The target is a diguanylate cyclase from Pseudoalteromonas espejiana, possibly just one domain of it: MECGDDLAIILIDIDHFKLFNDRYGHVEGDLCLYNVAQAIACTVSRTEDFVARYGGEEFVVLLPQTDKQGALFIAEHIQKAIEELQIPHADSFTGYLTLSMGINAINKDVECAQKDFIKAADSALYYSKRQGRNCLALS

The starting design is a 78-residue minibinder: MFRRLYLVAVDPDGRPIGPGSFRARSVDAVLESARDEYADEPDATLVVFDLDAEVLTEEAREDFNPVDAFLEVLLRRR

Folding the sequences together gives this model.
Amino acid sequence: MECGDDLAIILIDIDHFKLFNDRYGHVEGDLCLYNVAQAIACTVSRTEDFVARYGGEEFVVLLPQTDKQGALFIAEHIQKAIEELQIPHADSFTGYLTLSMGINAINKDVECAQKDFIKAADSALYYSKRQGRNCLALS
Amino acid sequence: MFRRLYLVAVDPDGRPIGPGSFRARSVDAVLESARDEYADEPDATLVVFDLDAEVLTEEAREDFNPVDAFLEVLLRRR
Repeated sequence: MECGDDLAIILIDIDHFKLFNDRYGHVEGDLCLYNVAQAIACTVSRTEDFVARYGGEEFVVLLPQTDKQGALFIAEHIQKAIEELQIPHADSFTGYLTLSMGINAINKDVECAQKDFIKAADSALYYSKRQGRNCLALS
Repeated sequence: MFRRLYLVAVDPDGRPIGPGSFRARSVDAVLESARDEYADEPDATLVVFDLDAEVLTEEAREDFNPVDAFLEVLLRRR
């Protein structure tokens, strides 16, 4: 299958963000959200790519013309970009802010309702959190 | 200096008809670029939003979700 007809989604959640806000305050939490958003956007640089907040501490990345392997590559780069920010998080196991991510991708041969496309990525995200956070999972 | 901004063009019925992604200095710069692209769709509303999914222009509908609209177009065009 050619990547040209594929669409990928990465759902991203900041690990232990409630604890972050509890410890550092709302203003620091908002700055954290801003810095994470900017780092993700810098990593996801193609004109056709989409990055946005998808909830209080969730982000969504939409990658046209990208299969599961390509999406995994991008997700790994996002994880590295966040690690490089070295945002302190005293209540995180690593001592730093981390992300959990869920990935889905579909090709031209798969009919998929929007809600099912998102739900598969959300299920993968949920699985990554159950595996211990600070990781990513494919649907 | 340059911001990451997104656009969804929405027809008079409220349906998203085209996506856009921009590195631009302002909302007005995005709208100028998009007006050329959607010149054949004069009745379309151009909705611009940022990385926080905050709509920065006039909304087409109160229940409009810019992320869902953008995804709908991507799924339709693939």

The site spans a target strand carrying F50, V51 and R53, the loops on either side, and a largely hydrophobic patch around L7, L62, F117 and I118. The binder meets it with its strands, its second helix and nearby loops.

All structures and effects on binding here are computed predictions, not measurements. Each step makes one or more swaps in the reference, the best design so far.

## Step 1: Position 52

Does D52A tend to improve or spoil binding? It is predicted to do neither. The binder's loop aspartate forms a salt bridge with target R53, which alanine only grazes. The bridge seems dispensable, and the starting design remains the reference.

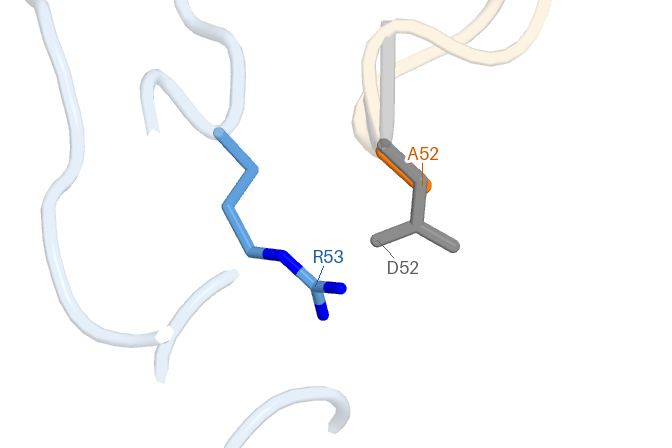
D52A beside target R53, with the old side chain in gray, the new one in orange and the target in blue. In every panel, a dashed line is a polar contact in that particular model; the text follows the consensus of the predictions, so the two can differ.

## Step 2: Positions 4, 52 and 72

Is R4E+D52S+E72M at least as good as the reference? No, it is predicted to fall far short, with no reliable placement on the target. Binder R4, in the first strand, hydrogen-bonds to the backbone of target A41 and V44. Glutamate cannot donate such bonds, a plausible cause, though the swaps are not separated.

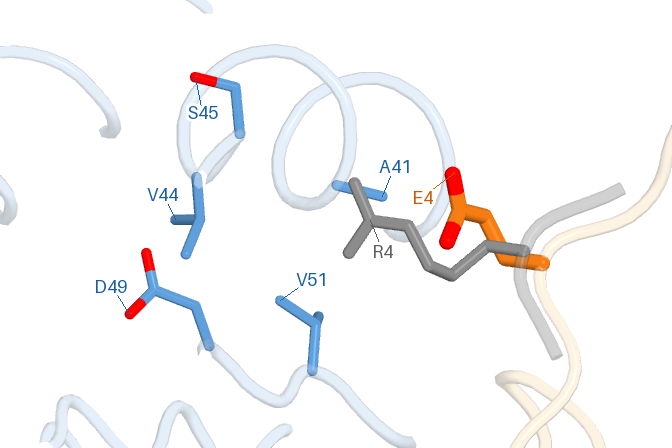
R4E with target A41, V44, S45, D49 and V51.

## Step 3: Position 72

What happens to binding with E72Y? It probably stays level, so the reference stands. This helix position bonds to target Q114 through its own backbone, which tyrosine does just as glutamate did.

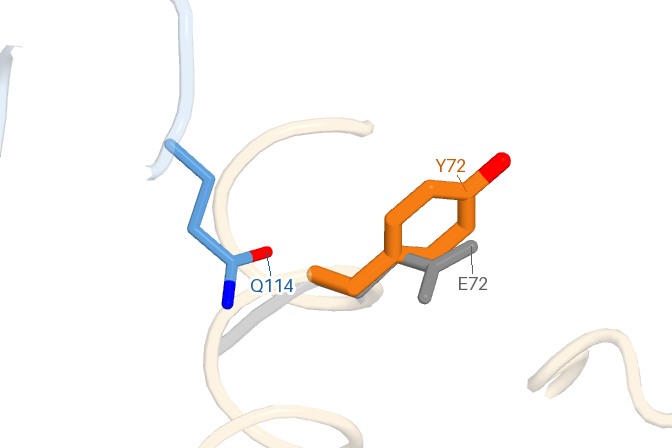
E72Y with target Q114.

## Step 4: Positions 75 and 78

Is L75N+R78L likely to strengthen binding? No, it probably weakens it. The binder's helix residue L75 rests against target L7, Q114 and F117, while asparagine only brushes F117. At the binder's tip, leucine keeps arginine's contact with target I106 and adds L7, but loses the bonds to the N107 and V110 backbone. Either swap could be responsible.

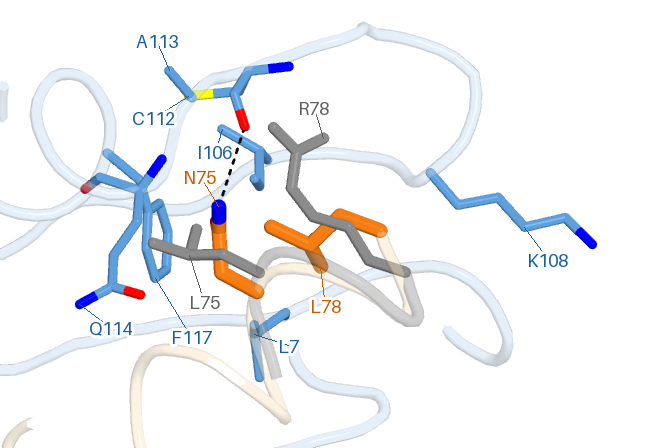
L75N+R78L near target L7, I106, Q114 and F117, with the old binder laid onto the new pose.

## Step 5: Position 74

Does L74I help or hurt binding? It is predicted to help, and becomes the new reference. Isoleucine keeps this helix position against target L7 and L62 but lets go of P64. Elsewhere, binder R78 gains contacts with target D5 and L7, and R4 settles against A41, while binder L71 leaves Q114 and F117. The branched side chain may seat the helix a little differently.

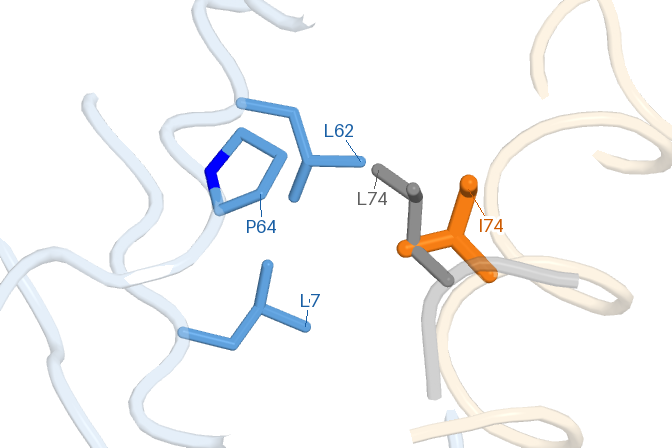
L74I with target L7, L62 and P64.

## Step 6: Position 75

Does L75I measure up to the reference? Yes, it is predicted to match it, without replacing it. Isoleucine keeps target Q114 and F117 but loses L7, while binder L71 shifts from target I118 toward F50 and Y54. A similar hydrophobic side chain apparently serves here.

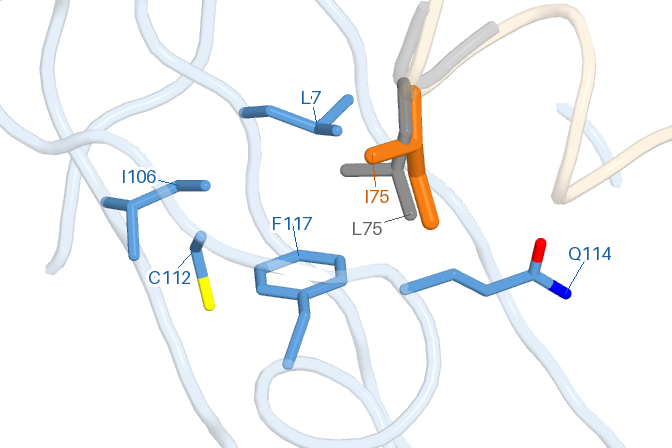
L75I with target L7, Q114 and F117.

## Step 7: Positions 23, 49 and 68

How does binding respond to R23M+F49W+D68Q? It probably deteriorates sharply, and no dependable pose emerges. In the reference, binder R23 bonds to the target's S45 backbone, F49 leans on target F50, and D68 bonds to Y54 and Q114. With all these disturbed together, the cause is unclear.

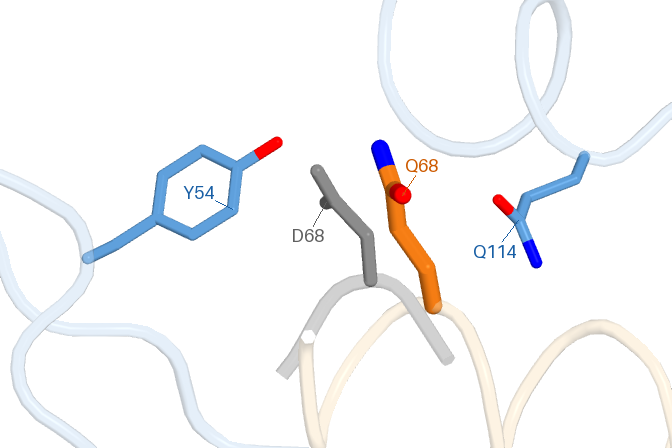
D68Q with target Y54 and Q114.

## Step 8: Positions 4, 70 and 78

Is R4K+F70L+R78N likely to tighten binding? No, it probably weakens it greatly. Lysine bonds to the target's R46 backbone in place of A41 and V44, and asparagine holds none of R78's contacts. Leucine still touches target F50. Arginine's reach and multiple hydrogen-bond donors may be hard to replace, though no swap is isolated.

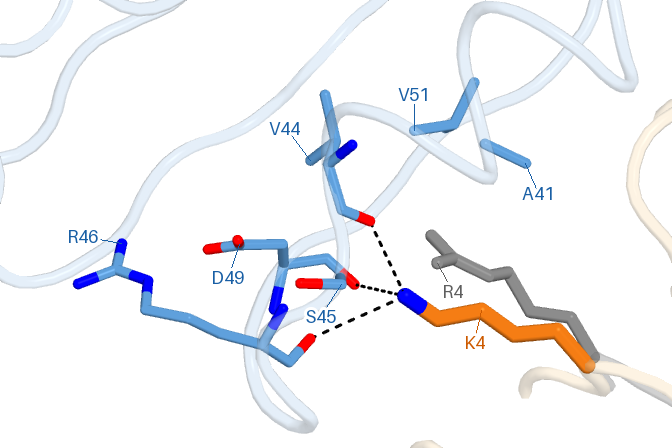
R4K with target A41, V44 and R46.

## Step 9: Position 75

Does L75D tend to improve or spoil binding? It is predicted to spoil it badly. Aspartate makes no lasting contact where leucine covered target L7, Q114 and F117, and binder D68 and R78 lose hydrogen bonds too. A short, charged side chain likely suits this oily patch poorly.

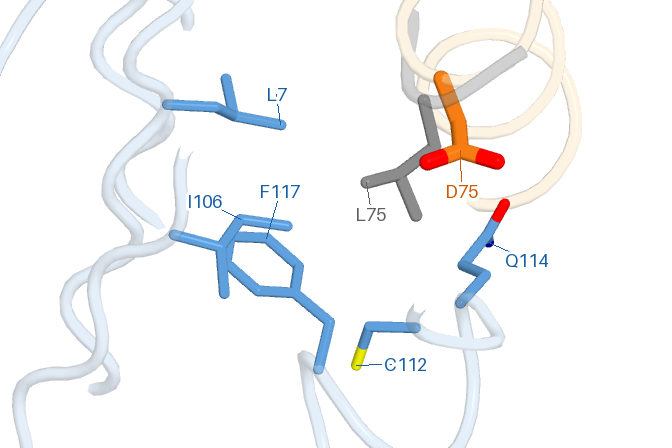
L75D with target L7, Q114 and F117.

## Step 10: Position 68

Does D68S clear the bar set by the reference? No, it is predicted to fall short. The helix aspartate hydrogen-bonds to target Y54 and, through its backbone, to Q114. Serine merely skims Q114 and may be too short to reach Y54.

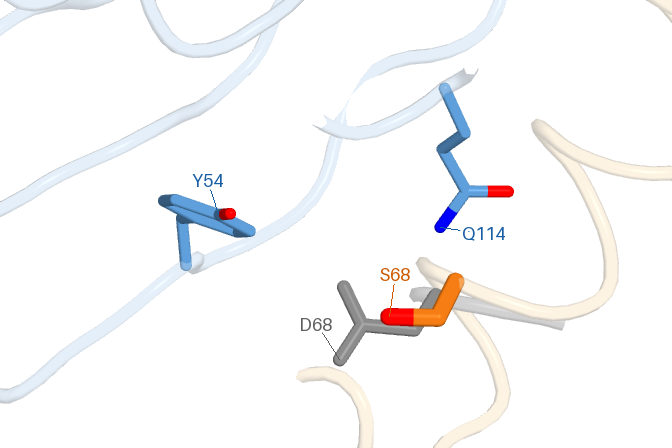
D68S with target Y54 and Q114.

## Step 11: Positions 67 and 70

What becomes of binding with V67Y+F70V? It probably deteriorates severely, leaving no trustworthy pose. Both helix residues lie against target F50 in the reference, and V67 also meets Y54. Tyrosine may crowd its spot, or valine may leave a gap.

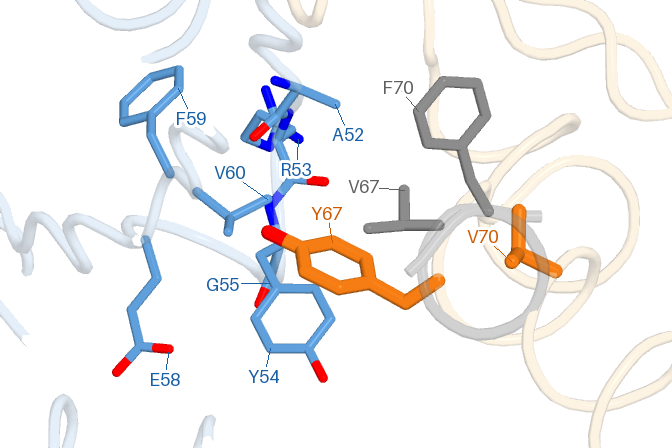
V67Y+F70V laid onto the earlier design's pose, near target A52, R53, Y54 and V60.

## Step 12: Positions 51 and 70

Is L51F+F70W likely to strengthen binding? No, it probably weakens it a great deal. In the binder's loop, phenylalanine trades target A41 for A37, A52 and F59, while tryptophan stays on target F50. Binder R4 and S21 lose contacts with target A41 and T47, respectively. The added bulk may push the binder out of position.

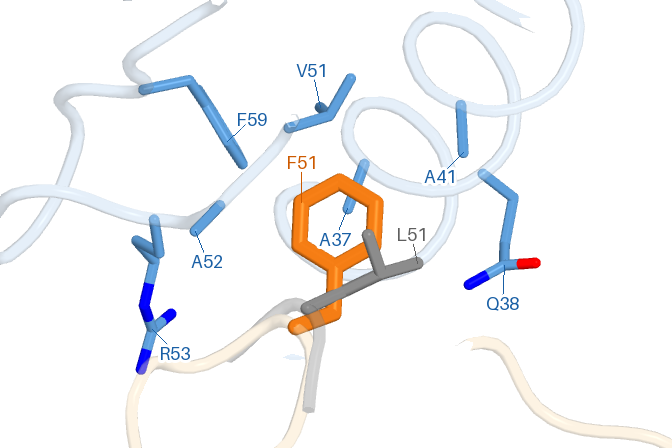
L51F with target A37, A41, V51, A52 and F59.

## Step 13: Positions 23 and 74

Does R23E+I74L help or hurt binding? The prediction is neither, so the reference keeps I74. Glutamate drops the bond to the target's S45 backbone. Leucine regains target P64, and binder R78 loses its bond to D5. The contacts don't explain why undoing step 5 costs nothing evident here.

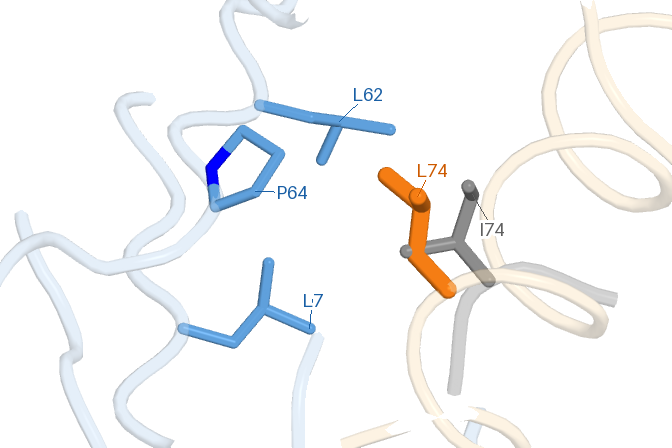
I74L with target L7, L62 and P64.

## Step 14: Positions 21, 51 and 74

Is S21P+L51E+I74L as good as the reference? No, it is predicted to fall far short. Proline cannot make serine's bond to the target's T47 backbone. Glutamate keeps the backbone pairing with target R53 but loses leucine's packing against A41 and V51. Since I74L was tolerated in step 13, these are the likelier causes.

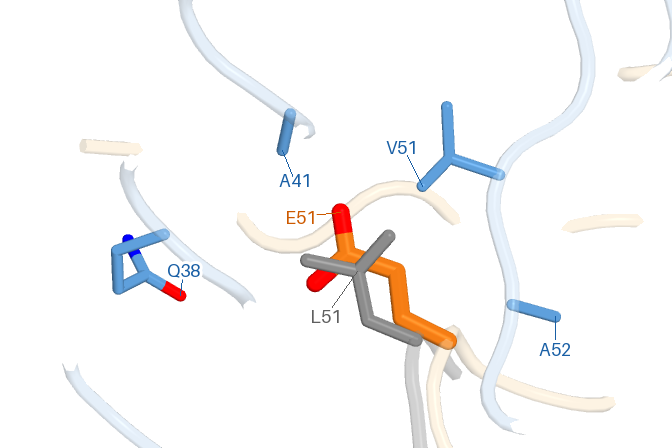
L51E with target Q38, A41, V51 and A52.

## Step 15: Positions 21 and 51

What happens to binding with S21Q+L51I? It probably improves, and both swaps join the reference. From the binder's second strand, glutamine lies against target E48 and bonds to its backbone, replacing serine's bond to T47. Isoleucine keeps target V51 and R53 but gives up A41. Glutamine's reach may help, though the credit cannot be divided.

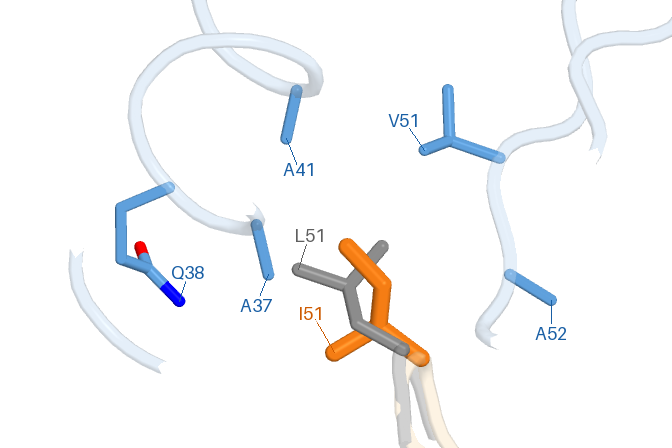
L51I with target A37, A41 and V51.

## Step 16: Position 6

Is Y6M likely to strengthen binding? No, it probably weakens it. The tyrosine, in the binder's first strand, covers target F50 and V51 and bonds to the V51 backbone. Methionine keeps only F50, and new contacts from binder Q21 apparently fail to compensate.

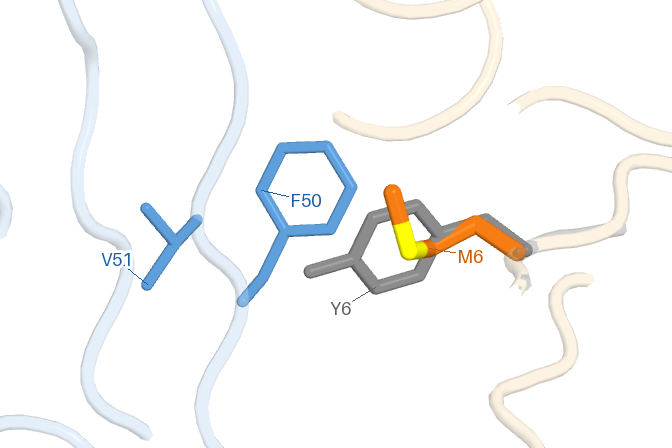
Y6M with target F50 and V51.

## Step 17: Positions 19, 52 and 70

Does P19A+D52A+F70Y tend to improve or spoil binding? It is predicted to improve it, and all three swaps carry forward. Binder position 19 stays off the target, 52 still only grazes target R53, and tyrosine meets target F50 as phenylalanine did. Binder Q21 gains a bond to the target's D49 backbone, and I51 moves from target V51 to A37. D52A alone was neutral earlier, but the source of the gain is unresolved.

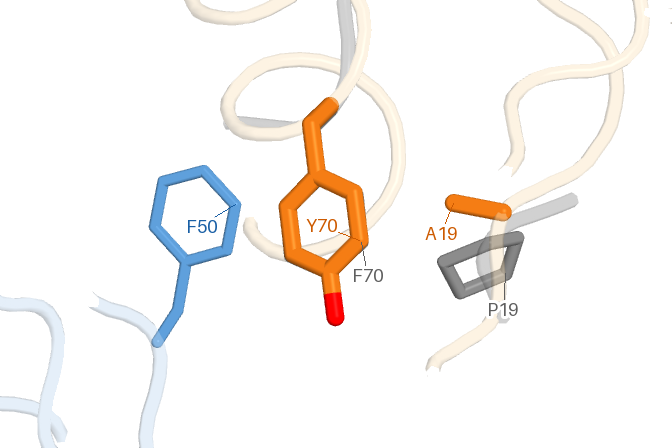
F70Y and P19A, with target F50.

## Step 18: Positions 6 and 78

Does Y6L+R78A hold its own against the reference? No, it is predicted to fall far short, with no convincing pose. Leucine lacks tyrosine's hydroxyl for the target's V51 backbone, and alanine cannot bond to D5, N107 or V110 as arginine does. Both losses may contribute.

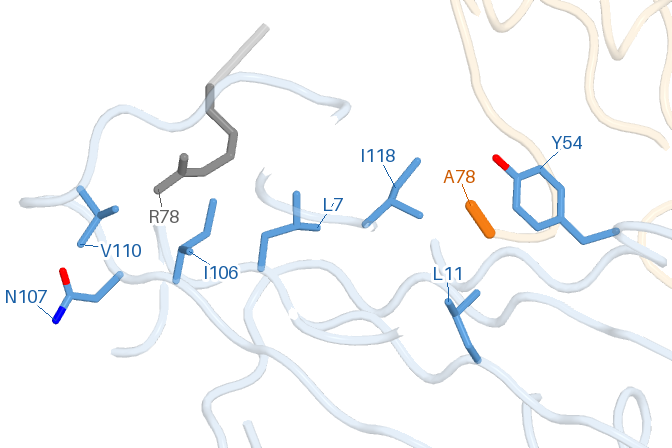
R78A laid onto the earlier design's pose, near target L7, I106, N107 and V110.

## Step 19: Positions 6, 71 and 75

How does binding fare with Y6W+L71N+L75I? It probably deteriorates steeply, and the binder finds no settled position. L75I alone was tolerated, so suspicion falls on the bulkier tryptophan beside target F50 and V51, or the polar asparagine replacing a leucine that rests on L62 and I118.

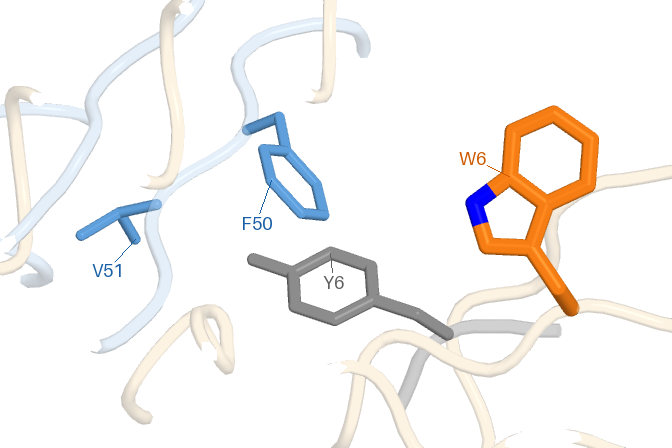
Y6W laid onto the earlier design's pose, with target F50 and V51.

## What this target wants

The best design comes from step 17. It carries P19A+S21Q+L51I+D52A+F70Y+L74I and is predicted to bind far better than the start, with a confidently modelled interface.

Its sequence is: MFRRLYLVAVDPDGRPIGAGQFRARSVDAVLESARDEYADEPDATLVVFDIAAEVLTEEAREDFNPVDAYLEVILRRR

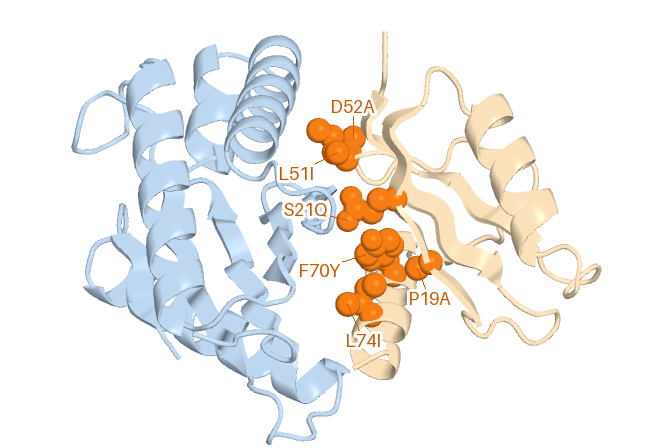
The final complex, with the target in pale blue, the binder in pale orange and side chains that differ from the start as orange spheres.

The predictions favor a hydrophobic helix face: L71, I74 and leucine or isoleucine at 75, covering target L7, L62, F117 and I118. Around target F50, they favor keeping binder Y6, F49, V67 and phenylalanine or tyrosine at 70, with an aliphatic side chain at 51.

The favored polar contacts mostly reach the target's backbone, from binder R4, Y6, Q21 and R78, while D68 bonds to target Y54. Binder positions 52 and 72 look tolerant.

The clearest things to avoid are aspartate at 75, serine at 68 and methionine at 6, each predicted to weaken binding on its own. Replacing R4 or R78, or adding much bulk at 51, 67 or 70, also looks risky, though those swaps appear only in combinations.